# Swapping side chains on a minibinder for the minor tail protein

Target, the minor tail protein: MALDTLTFHSAASALLDCVCAELDELYDPQATAPLMGCPCRKMVIAGQAAADGCDGGCSRPGTGEFPGQLTVGVQRIYSTDRQQFPRELTVARDGRNCGMPVSLAVQLNVTVFRCAPLPTDGGCPPTPAELSASALQTHADMAAVNRGVLCCFGSDSTRPNGRRYVLGATTPLGPQGGCVGFSTLVTVDLTSL

Starting binder: GKLKEAFIKLFKRDENGKLRLVYQEYYPEDSALLTLEKVEAIYEKLRRRFPKLEVRLEIIYEN

All structures and binding outcomes here are computed predictions, not assay results.

## Round 1: N16→E/I42→Q

Q: Is the binder predicted to be worse after N16→E/I42→Q than at the start?

A: No, better, and this becomes the working design. In the binder's helix, Q42 rests against target G177, which I42 only grazed. A polar amide plausibly suits glycine's exposed backbone. Binder loop position 16 makes no lasting contact either way, though it may contribute.

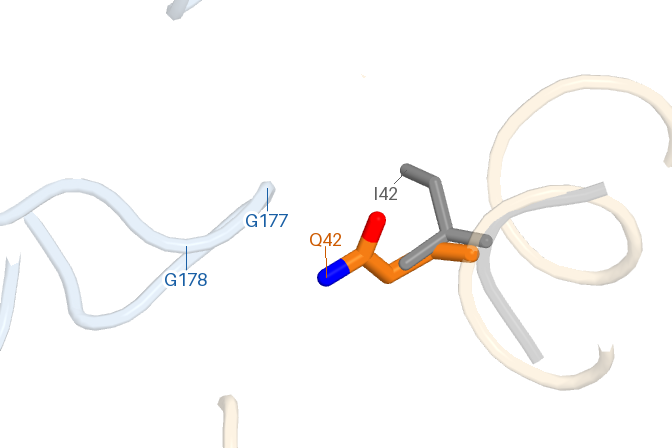
I42→Q near target G177 and G178, with the old side chain gray, the new one orange and target residues blue. Only one of the repeated predictions is pictured each time, with dashes for its possible hydrogen bonds; the description keeps to bonds found in a majority of the models.

## Round 2: Y26→H/K45→R

Q: Does Y26→H/K45→R retain, exceed or fall short of the working design's predicted binding?

A: It roughly retains it, and neither swap is kept. Binder strand position 26 still hydrogen-bonds to target P175, backbone to backbone, which may explain the tolerance. Helix position 45 loses only a brush with target D55.

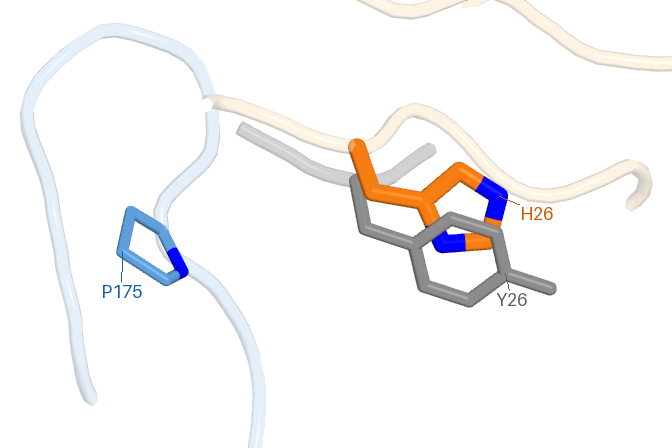
Y26→H beside target P175.

## Round 3: V22→N/E25→L/K45→R/F50→M

Q: Does V22→N/E25→L/K45→R/F50→M push predicted affinity up or down?

A: Far down, so the swaps are dropped. No reliable bound structure emerges, leaving only the old contacts as clues. The binder's strand residue E25 hydrogen-bonds to the backbone of target G177 and G178, which a leucine side chain cannot do.

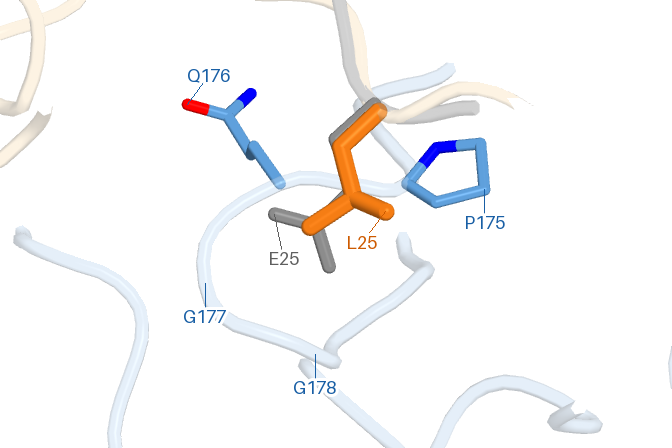
E25→L overlaid on the earlier pose, with target P175 to G178.

## Round 4: V22→I/Y23→N/E25→W/L33→N

Q: Weaker or stronger: the binder with V22→I/Y23→N/E25→W/L33→N?

A: Much weaker in prediction, and it is discarded. Its placement is uncertain. Binder Y23 had covered target L118, P119 and P175, and binder L33 had met target A50, A51 and Q176. Small, polar asparagines probably suit these largely nonpolar patches poorly, and the glutamate is gone too.

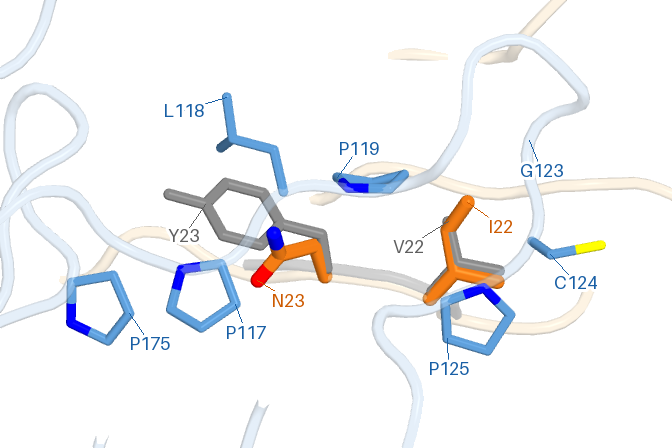
Y23→N/V22→I overlaid on the earlier pose, near target L118, P119, P125 and P175.

## Round 5: V22→P/E25→L/A32→D/Q42→K

Q: What happens to binding with V22→P/E25→L/A32→D/Q42→K?

A: It is expected to fall steeply, so the working design stands. The variant finds no dependable position. Besides the loss of E25, proline may distort the binder strand where V22 lay against target P119 and P125.

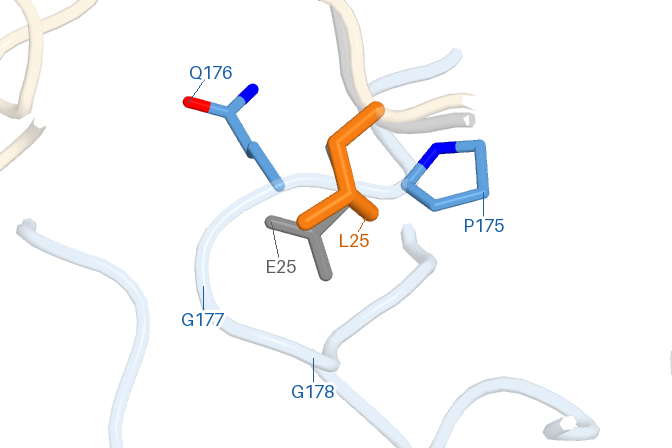
E25→L superimposed on the earlier pose, beside target P175 to G178.

## Round 6: Y23→V/E25→L/D30→S/F50→W

Q: Does Y23→V/E25→L/D30→S/F50→W improve or worsen modelled binding?

A: It worsens it greatly, and nothing is kept. The new contacts cannot be read. Binder Y23 and F50 had shared target L118 and P119, so shrinking one and enlarging the other may spoil that fit, although losing E25 could be enough.

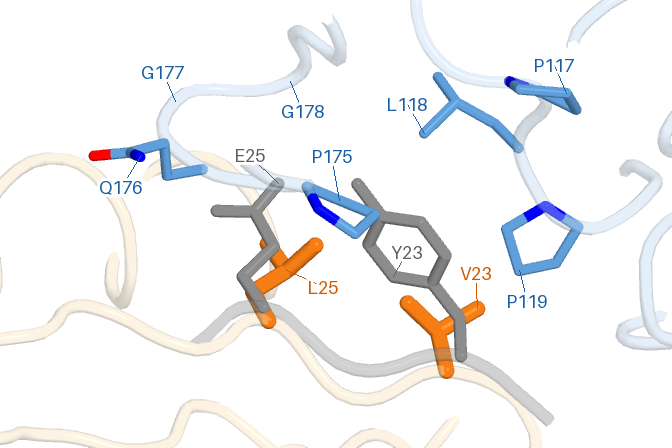
Y23→V/E25→L overlaid on the earlier pose, with target P117 to P119 and P175 to G178.

## Round 7: S31→H/A32→N/K45→Y/R49→K

Q: Is the binder worse after S31→H/A32→N/K45→Y/R49→K than the working design?

A: Yes, it is predicted to bind far worse and is set aside. The binder loop loses S31's hydrogen bond to target Q176, A32's contact with target A50, and L33's hold on both. Binder K49 leans on target L118, whereas R49 formed a salt bridge with target D121. A new bridge from binder K38 to target D52 apparently cannot compensate.

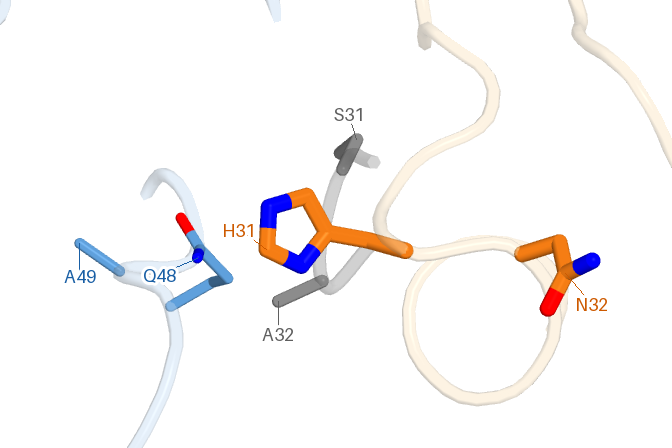
A32→N/S31→H near target Q48 and A49, with the old binder laid onto the new pose.

## Round 8: L10→I/K12→H/K38→A/K45→R

Q: Does L10→I/K12→H/K38→A/K45→R retain, exceed or fall short of the working design's computed binding?

A: It exceeds it, and all four swaps carry forward. The contacts do not explain why. Like K12, binder H12 hydrogen-bonds to the backbone of target G122 and sits against target G123. The other new residues make no persistent contact.

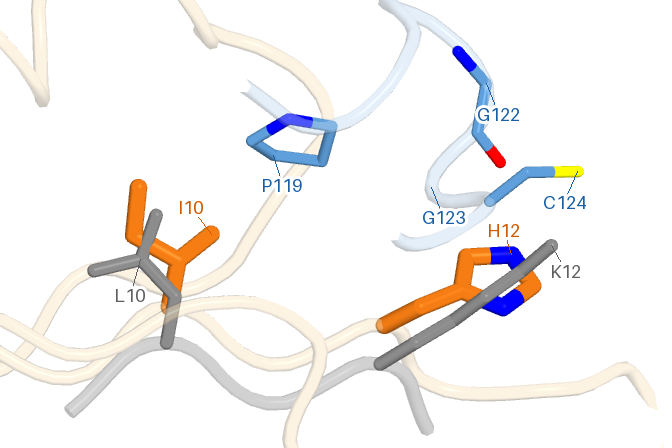
K12→H/L10→I near target P119 and G122 to C124.

## Round 9: Y26→H/Y43→T/L46→F/K52→R

Q: Would you expect Y26→H/Y43→T/L46→F/K52→R to move affinity up or down?

A: Up, by prediction, making this the working design. From the binder's helix, F46 reaches target L118, where L46 had no regular contact, and binder F50 gains target T120. Binder H26 loses the backbone bond to target P175, while T43 stays clear and R52 remains peripheral. An aromatic ring meeting a hydrophobic leucine is a plausible cause, though it is not tested alone.

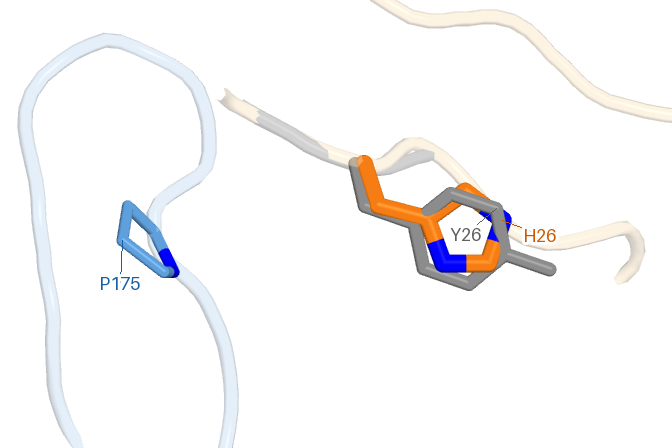
Y26→H next to target P175.

## Round 10: Y27→F/A32→Y

Q: Weaker or stronger: the binder with Y27→F/A32→Y?

A: Much weaker as modelled, so neither swap stays. Binder F27 still lies against target Q176 but, lacking a hydroxyl, loses the hydrogen bond to target G177's backbone. Binder Y32 gains bonds to the backbone of target A49 and A50, yet its neighbor L33 leaves target A50 and Q176, perhaps displaced by the bulky ring.

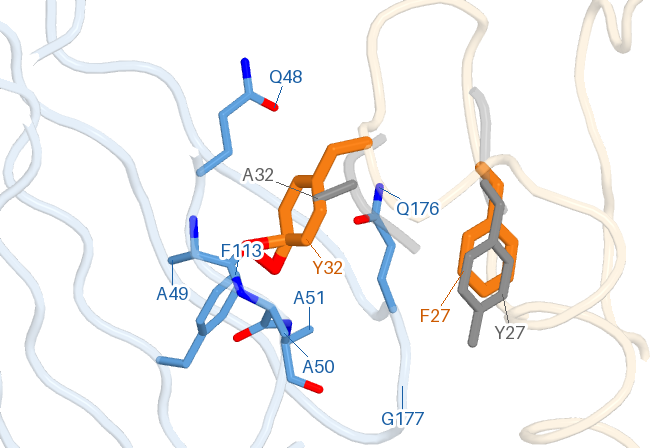
A32→Y/Y27→F with target Q48 to A51, Q176 and G177.

## Round 11: V22→S/Q24→Y/Y27→F/D30→N

Q: What happens to binding with V22→S/Q24→Y/Y27→F/D30→N?

A: It is predicted to go down, and the variant is dropped. Binder F27 again lacks the bond to target G177. Binder S22 trades contact with target P125 for a hydrogen bond to target G123, and binder H12 shifts its bond there from target G122. Binder positions 24 and 30 remain marginal. The recurring loss suggests that Y27's hydroxyl matters.

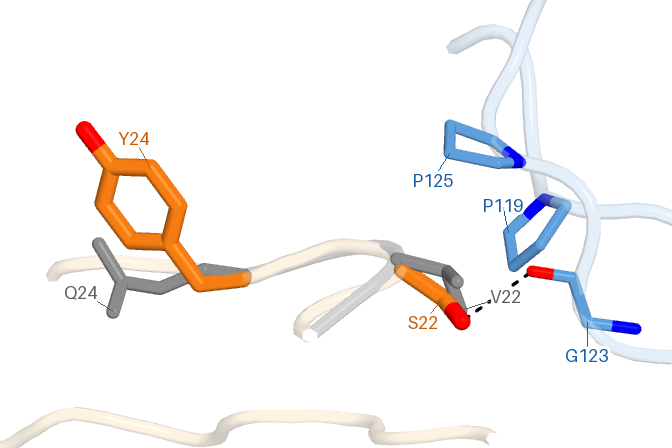
V22→S/Q24→Y with target P119, G123 and P125.

## Round 12: Q24→N/E25→F/A32→F/F50→Y

Q: Does Q24→N/E25→F/A32→F/F50→Y improve or worsen predicted binding?

A: It worsens it sharply and is rejected. No trustworthy complex is available to inspect. Binder F25 cannot reproduce glutamate's hydrogen bonds, and F32 may crowd the loop beside target A50.

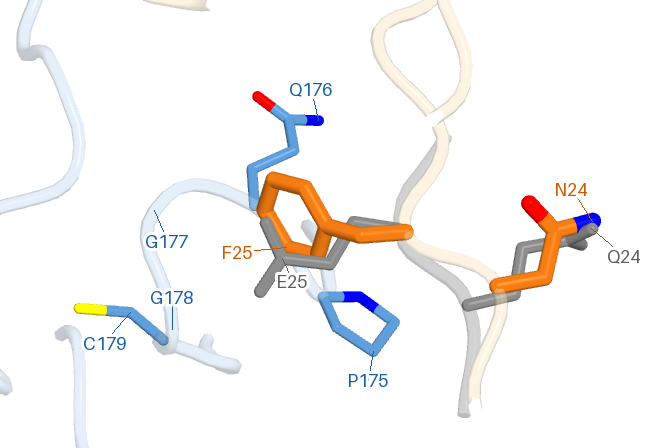
E25→F/Q24→N overlaid on the earlier pose, with target P175 to C179.

## Round 13: H12→N/E25→K

Q: Does H12→N/E25→K make a worse binder than the working design?

A: Yes, far worse in prediction, and it is not kept. Its binding geometry is unresolved. Binder K25 brings positive charge where the backbone NH groups of target G177 and G178 probably favor an acceptor. Binder H12's bond to target G122 may also suffer.

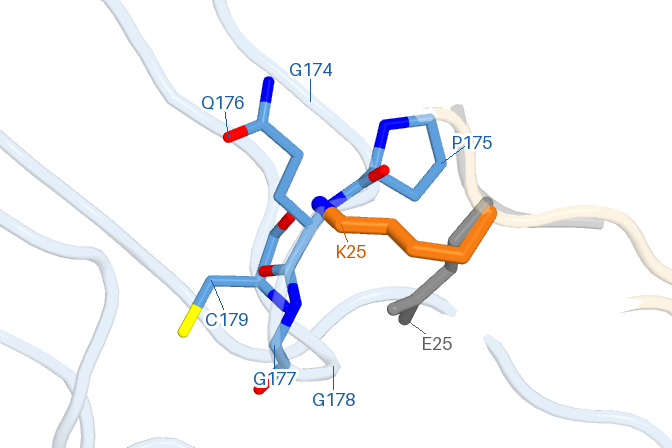
E25→K overlaid on the earlier pose, with target G174 to C179.

## Round 14: R20→W/Y23→P/P28→S/R49→H

Q: Does R20→W/Y23→P/P28→S/R49→H retain, exceed or fall short of the working design's expected binding?

A: It falls far short and is discarded. Even with E25 present, the binder cannot be placed reliably. Proline removes the ring that covered target L118 and P119 and may disrupt the strand, while histidine is unlikely to sustain the salt bridge to target D121.

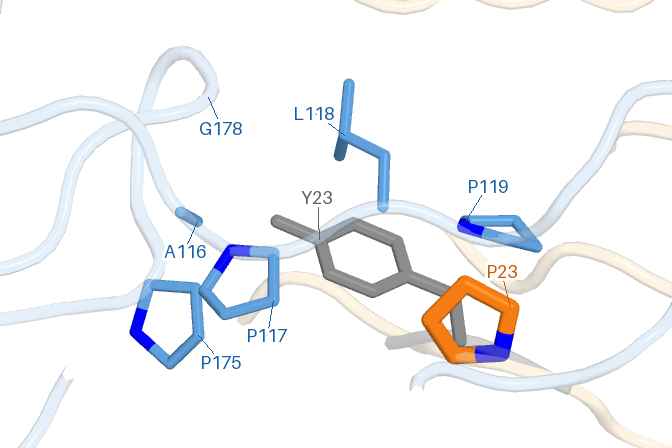
Y23→P overlaid on the earlier pose, near target A116 to P119 and P175.

## Round 15: R20→Q/Y23→L/Y27→F/D30→E

Q: Does R20→Q/Y23→L/Y27→F/D30→E send computed affinity up or down?

A: A long way down, so the working design holds. No clear binding mode appears. Binder R20 and D30 only skimmed the target, which points toward the tyrosines: leucine may cover target L118 and P119 less well, and phenylalanine offers no hydroxyl to target G177.

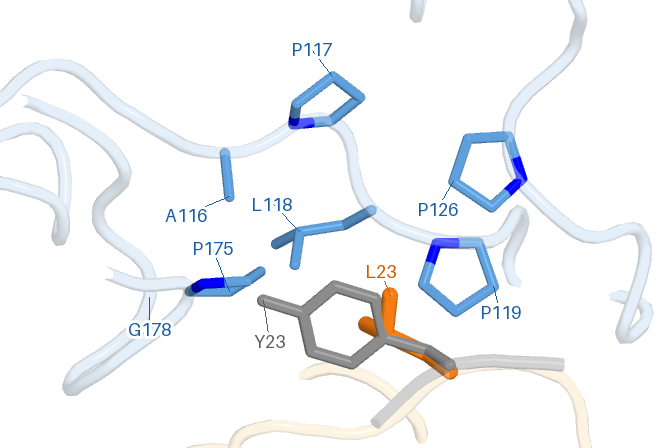
Y23→L overlaid on the earlier pose, near target A116 to P119, P126 and P175.

## Round 16: H12→Y/E25→D

Q: Weaker or stronger: the binder with H12→Y/E25→D?

A: Predicted to be much weaker, and it is dropped. The shorter binder D25 keeps the hydrogen bonds to target G177 and G178 but no longer nestles against G177, so charge alone may not suffice. Binder Y12 also loses the bond to target G122, and binder L33 and F50 release target Q176 and T120 respectively. Either swap could be responsible.

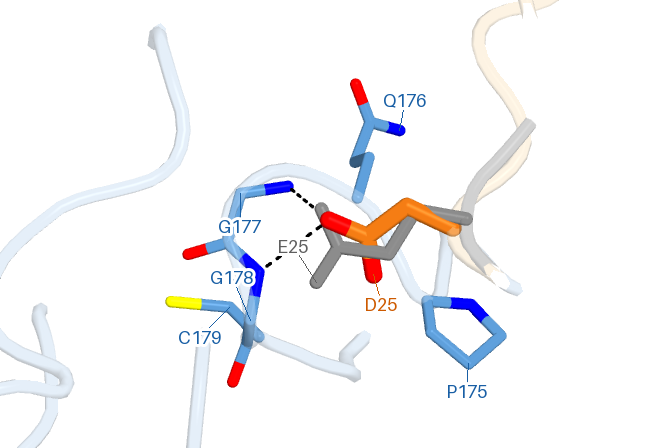
E25→D beside target P175 to C179.

## Round 17: E25→R/L33→E/F50→W/L53→A

Q: What happens to binding with E25→R/L33→E/F50→W/L53→A?

A: It is expected to plunge, and no swap survives. Without a credible bound structure, the reasons are tentative. Binder position 25 reverses charge, E33 puts an acid where leucine met target A50 and A51, and A53 may no longer reach target G123.

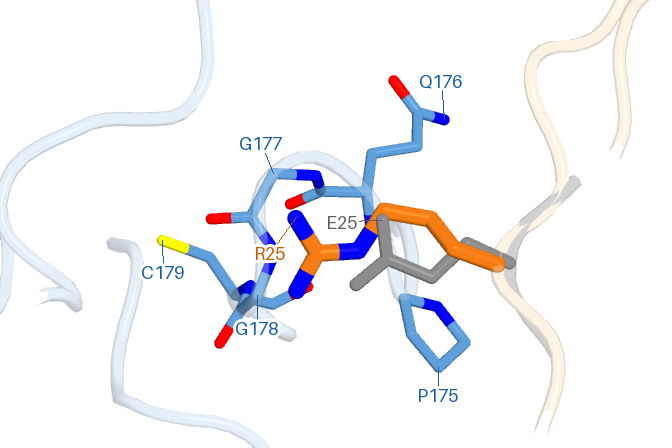
E25→R overlaid on the earlier pose, with target P175 to C179.

## Round 18: H26→S/Y27→T

Q: Does H26→S/Y27→T improve or worsen modelled binding?

A: It worsens it severely, leaving the working design unchanged. Binder S26 regains the backbone bond to target P175, but T27, probably too short, only grazes target Q176 and makes no bond to G177. Binder A32 and L33 also slip from target A50 and Q176 respectively.

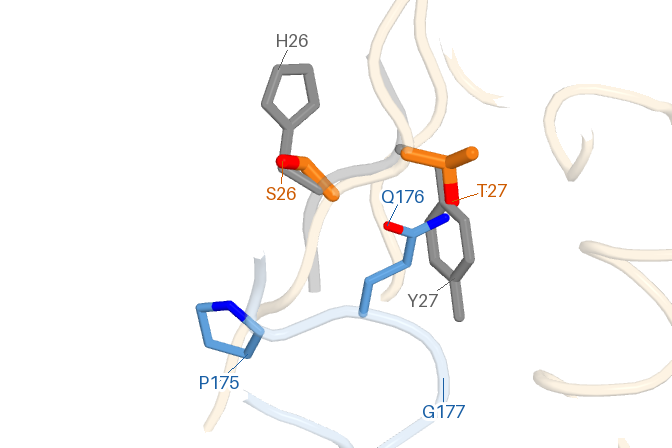
H26→S/Y27→T beside target P175 to G177.

## What this target wants

The best design combines the swaps of rounds 1, 8 and 9. It is predicted to bind far better than the start, through a confidently modelled interface.

Final binder: GKLKEAFIKIFHRDEEGKLRLVYQEHYPEDSALLTLEAVEAQTERFRRRFPRLEVRLEIIYEN

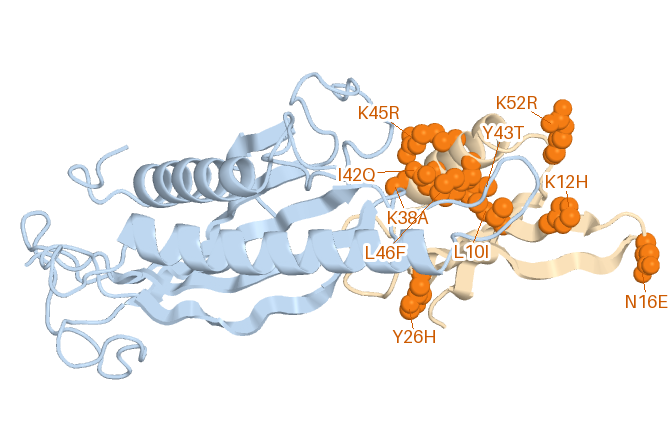
The final complex, with the target pale blue, the binder pale orange and side chains that differ from the start as orange spheres.

At the target's P175 to G178 loop, the predictions favor binder side chains that both reach and hydrogen-bond: glutamate at 25, tyrosine at 27 and serine at 31, with Q42 resting alongside. Over target L118 and P119, they favor aromatic rings at binder positions 23, 46 and 50, flanked by nonpolar V22. Around that patch, binder R49 pairs with target D121, while binder H12 and L53 meet the target's G122 to G123 stretch. Near target A50, the binder does best with small A32 and hydrophobic L33.

The predictions disfavor replacing binder E25, even with aspartate, removing the Y23 ring or Y27 hydroxyl, enlarging position 32, and putting proline into the contacting strand. Because the swaps always come in groups, each of these preferences is an inference.